# Mutating a nanobody against a Bacteroidota SCP2 domain-containing protein

The surface that this nanobody covered had two parts: a largely hydrophobic patch on helices, and a stretch of strands where charged and polar side chains mixed with nonpolar ones. It belonged to an SCP2 domain-containing protein from Bacteroidota, possibly shown here as a single domain. All structures and binding effects below were computed, not measured.

Target sequence: MERLMHQIAQHQEKLTQMGGTVRFDLPEGSIMICPKGHVSDDYQTADCSFRTTTTVLQSLINGHIDPMSAVITGKLKFAGNVMVALKLKELFS

Starting nanobody: QVQLQESGGGLVQPGGSLRLSCAASGFTLSNNVMRWYRQAPGEEREFVAFIIVGVGLTNYADSVKGRFTISRDNGKNTLYLQMNSLKPEDTAVYFCVADNIYEGDSWGQGTQVTVSS

Folding the sequences together gives this model.
């Protein structure tokens, strides 16, 4: 969890472009990203929520899996503001 | 609870067309992803088509690109699969699926499509 949060924080410039509050729900817990790119584990309601695994999220951050491919195959689920979800695809593909 | 009912399957000759329908209840436009899968006898389920509801973003398996079209009816809460230029290889039970972020995906009962001369 801490290692993954640190890896996410390395992309702060991209994270500020998401256009809303984002939450990743993992088996181990939730990761929150605010519009300014701040990463925390403080659970809150988000503009767009994603459900996935730690392994898939690491692969998305590292560019090993395209976010749209992950959604198509069911490895990444989302709900909320679709425009925020599409921005994720744009920034990390 | 989301409930899905497929219809429109049947027997058709090669080169023919069918339009499958999936009537959805128990969810609103807030459900973001819907799909079609198919399963031939003795085979695993195969992805066919995908749509992100609301924005109309679509994706297709390579085997059906250019022949199949996924769409949604405004106001009727219905998903469609238009199947043109059908081939014997398209013979399968076709399933409508609705994604859910927190619950398991919802699957319809399936509708049989048989392409044979």
């Amino acid at each position: 969890m801490e290692r993954l949060m640190h890896q996410i924080a390395q992309h702060q410039e991209k994270l500020t472009q998401m256009g809303g509050t984002v939450r990743f729900d993992l088996p181990e817990g939730s990761i929150m990203i605010c519009p300014k790119g701040h990463v925390s584990d403080d659970y809150q309601t988000a503009d767009c929520s994603f459900r996935t695994t730690t392994t898939v999220l690491q692969s998305l951050i590292n560019g090993h899996i395209d976010p749209m491919s992950a959604v198509i195959t069911g490895k990444l689920k989302f709900a909320g503001n679709v425009m925020v979800a599409l921005k994720l695809k744009e920034l990390f593909s | 609870q989301v409930q899905l009912q497929e219809s429109g399957g049947g027997l058709v000759q090669p080169g023919g067309s069918l339009r499958l329908s999936c009537a959805a209840s128990g969810f609103t436009l807030s459900n973001n992803v819907m799909r079609w899968y198919r399963q031939a006898p003795g085979e695993e389920r195969e992805f066919v088509a995908f749509i992100i509801v609301g924005v109309g973003l679509t994706n297709y398996a390579d085997s059906v690109k250019g022949r199949f079209t996924i769409s949604r009816d405004n106001g009727k809460n219905t998903l469609y699969l238009q199947m043109n230029s059908l081939k014997p290889e398209d013979t399968a039970v076709y399933f409508c699926v609705a994604d859910n972020i927190y619950e398991g995906d919802s699957w319809g009962q399936g509708t049989q499509v048989t392409v044979s001369s």

Initially, the nanobody's CDR2 lay against target M68, V71, I72, F78 and V82, CDR1 reached target V71, I72 and F78, and CDR3 covered the strands. Each trial mutated the reference, meaning the best nanobody so far.

## Trial 1: Y102->P + D105->H

With Y102->P + D105->H in CDR3, affinity was predicted to fall sharply. Y102 had hydrogen-bonded to target R23 and D25, and D105 had formed a salt bridge with target K77. The variant could not be placed reliably, but proline lacks tyrosine's hydroxyl and histidine lacks aspartate's negative charge.

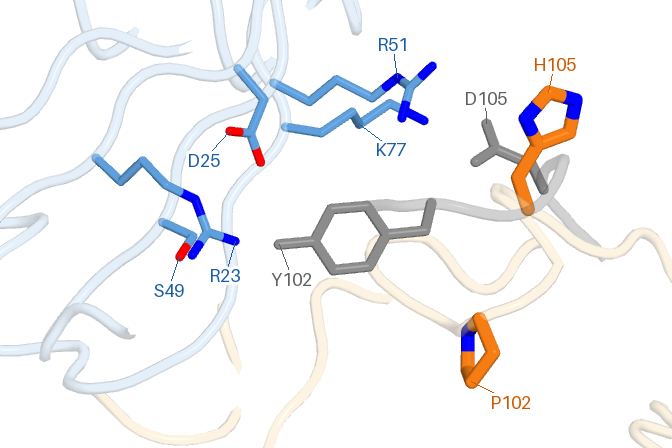
Y102->P + D105->H laid onto the earlier pose, with old side chains gray, new ones orange, and target residues including R23, D25 and K77 blue. Only one of the repeated predictions is pictured each time, with dashes for its possible hydrogen bonds; some don't hold up in repeat predictions, and the text doesn't count them.

## Trial 2: F50->M + Y102->W

F50->M + Y102->W left predicted affinity diminished versus the reference. In CDR2, F50 had touched target M68, V71 and I72, whereas methionine kept only I72. Tryptophan exchanged the hydrogen bonds to target R23 and D25 for packing against A79. Either loss could have mattered.

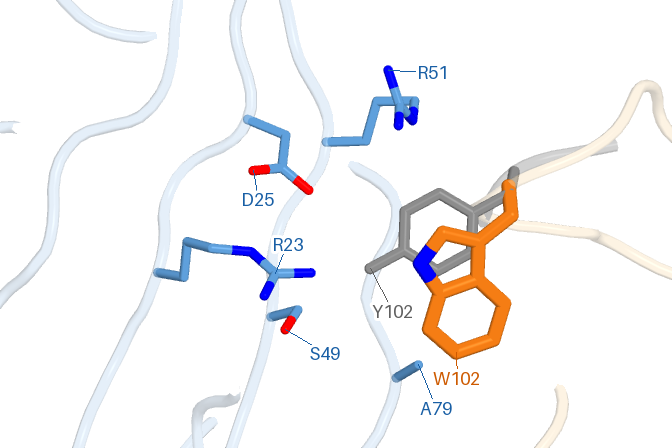
Y102->W beside target R23, D25 and A79.

## Trial 3: F50->H + N59->G

When F50->H + N59->G was modeled, the complex was greatly destabilized. Both CDR2 residues had rested on target I72. No dependable pose emerged, though a more polar ring and a missing side chain plausibly suited this hydrophobic patch poorly.

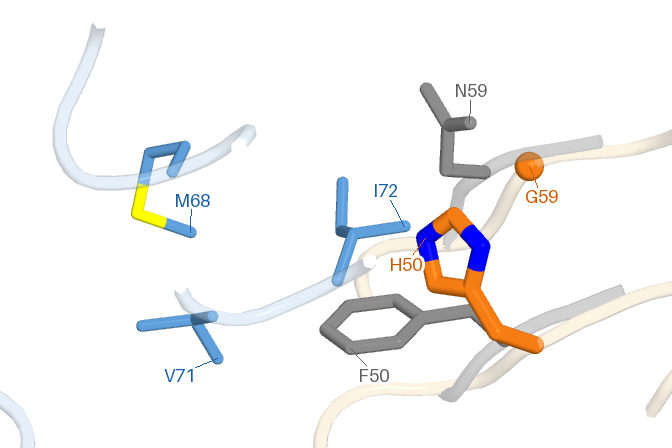
F50->H + N59->G beside target M68, V71 and I72.

## Trial 4: L57->V + N59->L

Versus the reference, L57->V + N59->L was predicted to be the weaker binder. In CDR2, leucine 59 preserved the contact with target I72, but the shorter valine only grazed target M68, suggesting that position 57 needed more reach.

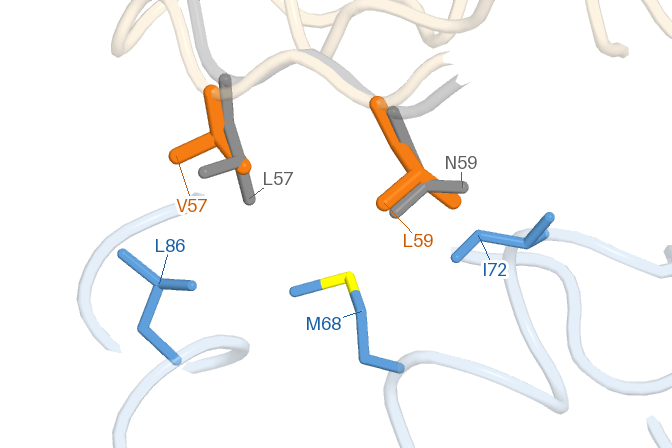
L57->V + N59->L beside target M68, I72 and L86.

## Trial 5: N32->V + L57->W

With N32->V + L57->W, affinity was expected to stay about the same. Position 32 in CDR1 had no lasting contact before or after. Tryptophan kept target M68 and added I72, while binder N31 reached target V82, yet the extra contacts brought no evident benefit.

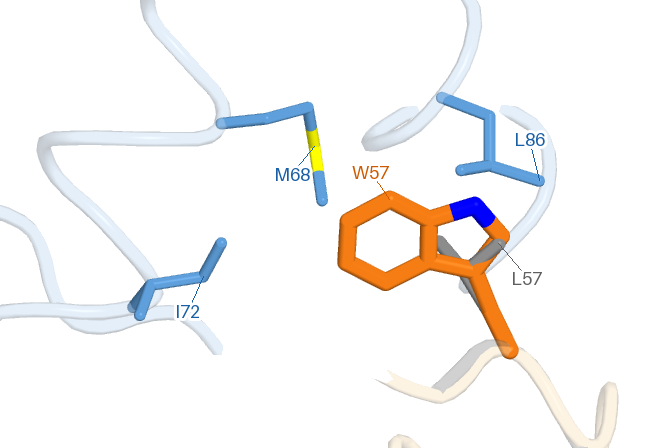
L57->W beside target M68, I72 and L86.

## Trial 6: N32->K + Y102->P

N32->K + Y102->P left computed affinity far below the reference, which was still the starting design. No trustworthy pose was found. Since N32 had made no steady contact, suspicion fell on proline, which constrains the backbone and cannot reproduce tyrosine's bonds to target R23 and D25.

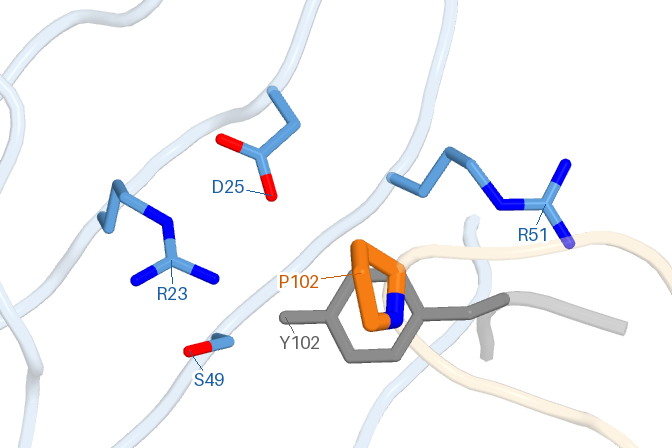
Y102->P beside target R23, D25, S49 and R51.

## Trial 7: I101->Y + G104->D

When I101->Y + G104->D was modeled, the complex was stabilized, and this CDR3 variant became the reference. Tyrosine retained isoleucine's packing against target S49, F50, R51, K77, F78 and A79. It added hydrogen bonds to target D25 and S49 and to the backbone of target F50 and R51.

Binder N32 also gained a bond to the backbone of target F78, while binder Y102 lost its bond to target D25. Position 104 still made no lasting contact, so tyrosine's combination of ring and hydroxyl was the likelier cause, although it was not tested alone.

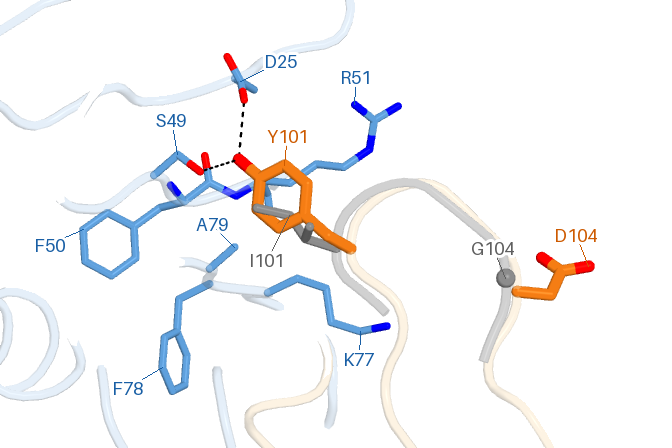
I101->Y + G104->D beside target D25, S49, F50 and R51.

## Trial 8: V33->A + I52->V

Against the new reference, V33->A + I52->V was the weaker binder in the predictions. Alanine in CDR1 gave up valine's contact with target F78, and position 52 in CDR2 shifted from target M68 to F78. Smaller side chains probably filled this region less well.

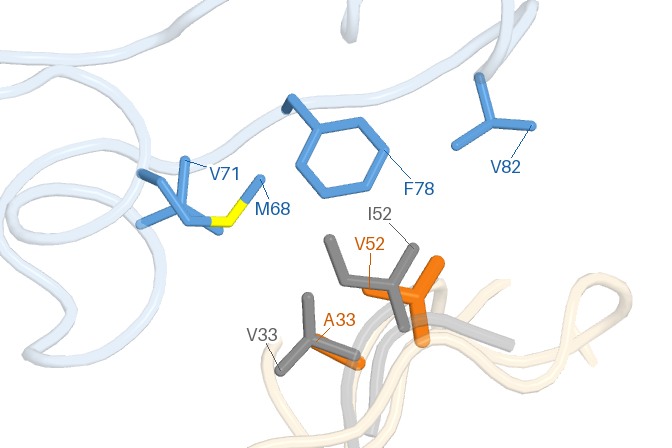
V33->A + I52->V beside target M68 and F78.

## Trial 9: I52->F + V55->T

With I52->F + V55->T in CDR2, affinity was predicted to decrease. Phenylalanine added target V71, F78 and V82 to the existing M68 contact, and threonine kept target V82. However, binder V33, L57 and D99 lost their packing, and binder R35 approached the similarly positive target K77. The larger ring may have displaced its neighbors.

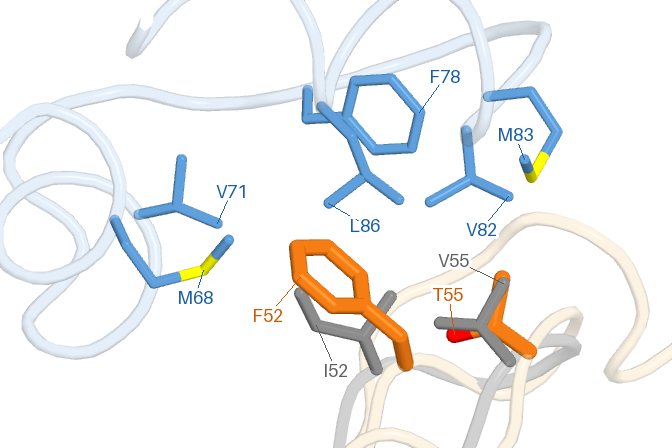
I52->F + V55->T beside target M68, V71, F78 and V82.

## Trial 10: D99->Q + Y101->N

D99->Q + Y101->N left predicted affinity greatly diminished. In CDR3, D99 had lain against target K77 while Y101 spanned the strands. The new contacts were uncertain, but losing a negative charge near lysine and a broad aromatic surface could both have hurt.

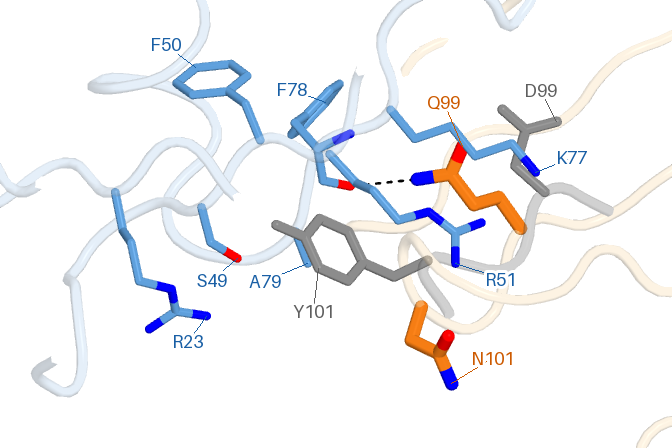
D99->Q + Y101->N beside target S49, R51 and K77.

## Trial 11: N32->R + L57->I

When N32->R + L57->I was modeled, stability was essentially unaffected, and the reference stayed. Arginine lost N32's packing and hydrogen bond with target F78, suggesting that these were dispensable. Isoleucine, similar in size to leucine, maintained contact with target M68.

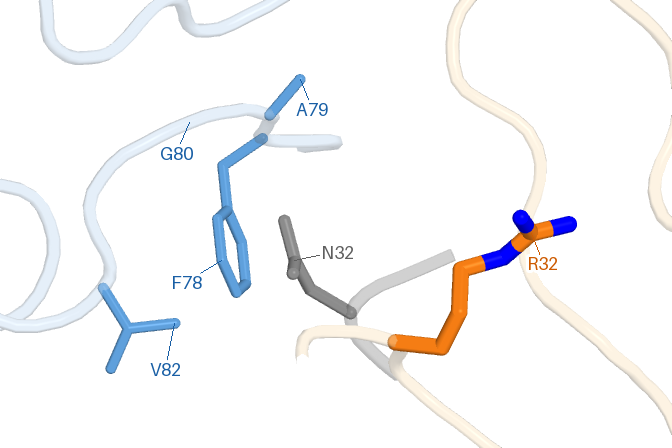
N32->R beside target F78, A79, G80 and V82.

## Trial 12: F50->Y + N59->H

Versus the reference, F50->Y + N59->H was predicted to bind far more weakly. Both positions kept target I72, but tyrosine traded target V71 for M68. Binder I52 and D99 lost packing, and binder R35 neared target K77. The added hydroxyl may have fitted the nonpolar patch poorly, though histidine could have contributed.

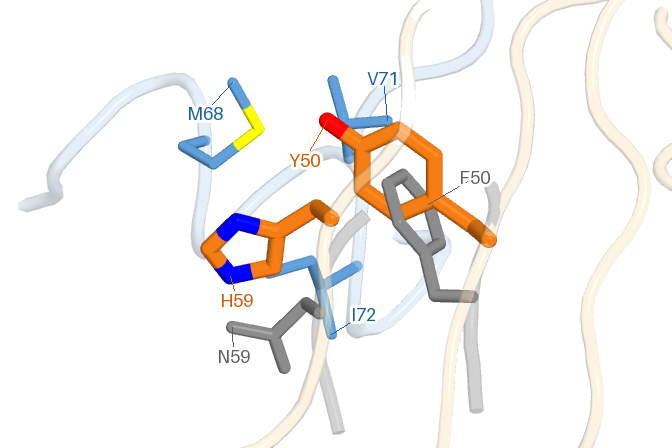
F50->Y + N59->H beside target M68, V71 and I72.

## Trial 13: R35->K + Y101->V

With R35->K + Y101->V, affinity was expected to drop steeply. R35 in CDR1 had hydrogen-bonded to the backbone of target V71 and I72. Lysine offers fewer bonding directions, and valine lacks the reach and hydroxyl that Y101 used on the strands. Without a credible pose, both explanations remained tentative.

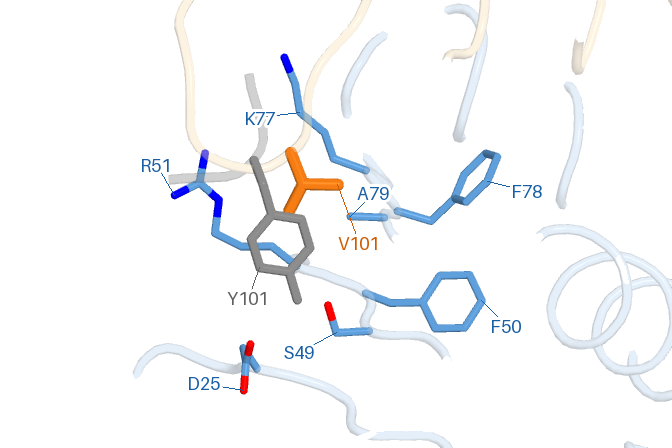
Y101->V beside target D25, S49, F50 and R51.

## Trial 14: F50->L + I52->W

F50->L + I52->W left computed affinity much diminished. Leucine kept target I72 but lost V71, while tryptophan spread across target M68, V71, F78 and V82. As with phenylalanine at 52, binder V33, L57 and D99 lost packing and binder R35 approached target K77, again suggesting crowding.

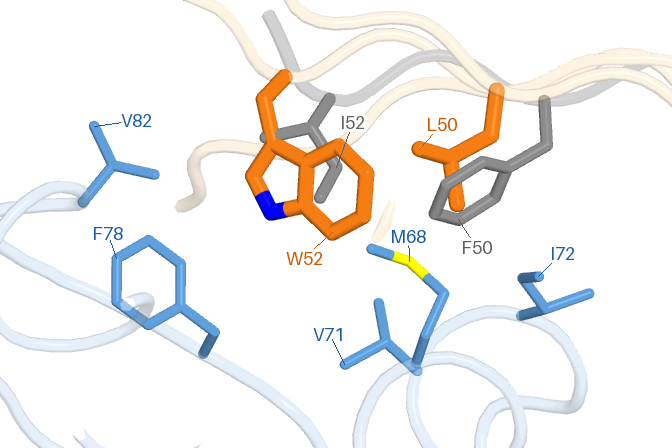
F50->L + I52->W beside target M68, V71, I72 and F78.

## Trial 15: F50->L + N100->Y

When F50->L + N100->Y was modeled, the complex was strongly destabilized. Position 100 in CDR3 went from brushing target K77 to bonding with it through its own backbone. Leucine again lost target V71, however, and binder I52 and L57 both left target M68, pointing to loosened CDR2 packing.

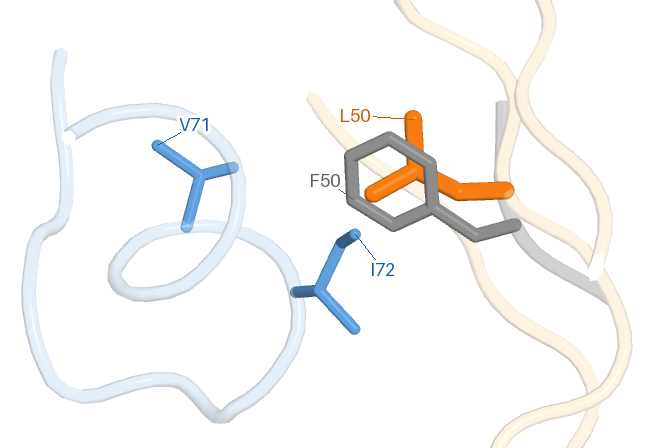
F50->L beside target V71 and I72.

## Trial 16: Y101->K + Y102->W

Compared with the reference, Y101->K + Y102->W was predicted to be a much weaker binder. Lysine formed a salt bridge with target D25, but sat near the positive target R23 and lost target F78. Tryptophan packed against target D25 and R51, which Y102 had only skimmed. Charge repulsion and the loss of the ring at 101 may have outweighed these gains.

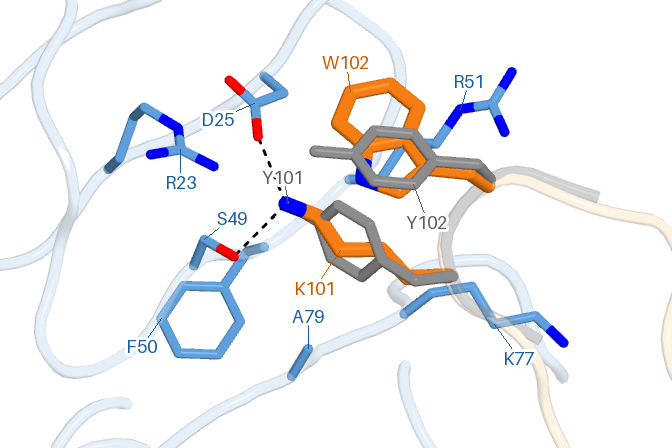
Y101->K + Y102->W beside target R23, D25 and R51.

## Trial 17: G54->E + D99->E

With G54->E + D99->E, affinity was predicted to increase, and both mutations entered the reference. In CDR2, E54 reached target V82, where glycine had made no steady contact. E99 kept the packing against target K77 and the complementary charge.

Binder E103 gained a backbone hydrogen bond to target K77, binder I52 moved from target M68 to F78, and binder N32 released target F78. Longer side chains may have improved the fit, but neither mutation could be credited alone.

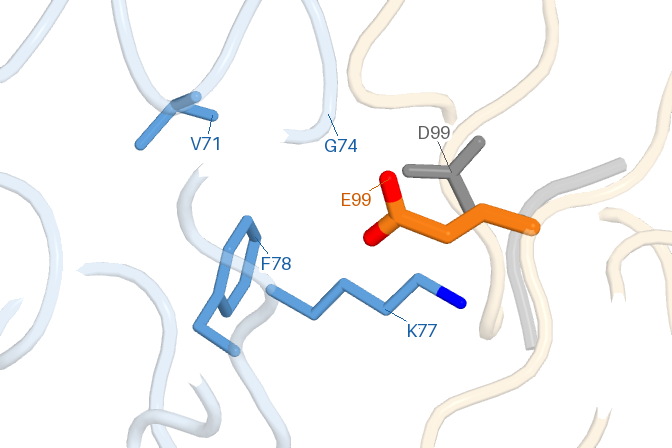
D99->E beside target V71, G74, K77 and F78.

## Trial 18: L57->I + N100->D

L57->I + N100->D roughly retained the reference's predicted affinity and was not carried forward. Position 57 swapped target M68 for L86, another hydrophobic partner. Position 100 bonded to target K77 through its backbone both before and after, which may explain why aspartate was tolerated.

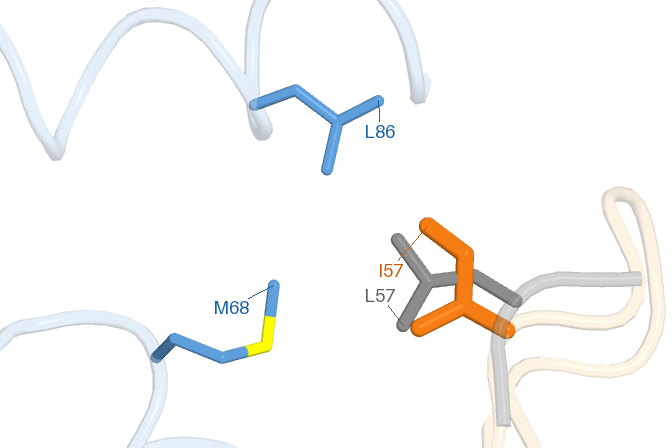
L57->I beside target M68 and L86.

## The resulting design

The best design carried G54->E + D99->E + I101->Y + G104->D. It was predicted to bind far better than the starting nanobody, with moderate confidence in the modeled interface.

Final sequence: QVQLQESGGGLVQPGGSLRLSCAASGFTLSNNVMRWYRQAPGEEREFVAFIIVEVGLTNYADSVKGRFTISRDNGKNTLYLQMNSLKPEDTAVYFCVAENYYEDDSWGQGTQVTVSS

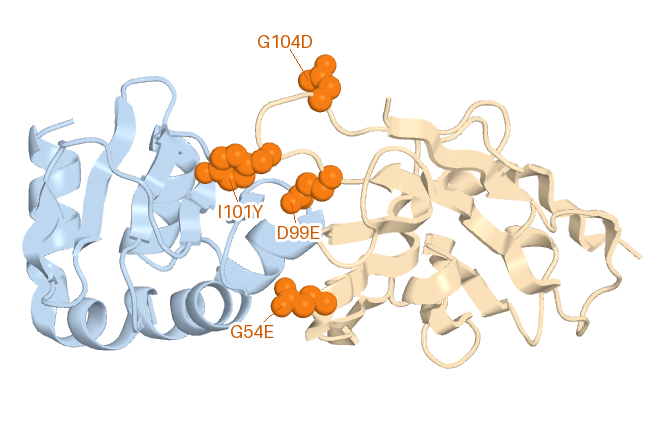
The whole final complex, with the target pale blue, the binder pale orange, and side chains that differ from the start as orange spheres.

## What this target wants from a binder

On the strands, the predictions favored tyrosine at binder position 101, combining broad packing with hydrogen bonds around target D25 and S49. They also favored acidic residues at binder positions 99 and 105 beside target K77.

On the helical patch and neighboring target F78, the favored binder had F50 flanked by medium-sized hydrophobic side chains at 33, 52, 55 and 57. Its R35 bonded to the target backbone, N59 rested on target I72, and E54 reached target V82. Binder position 32 tolerated valine or arginine, and 57 tolerated isoleucine or tryptophan.

The predictions disfavored variants that replaced binder F50, put an aromatic ring at 52, shortened 33 and 52 together, placed a small or positive residue at 101, or introduced proline at 102. Because mutations came in pairs, these preferences remained inferences. Extra contacts at one position were repeatedly a poor trade when its neighbors lost theirs.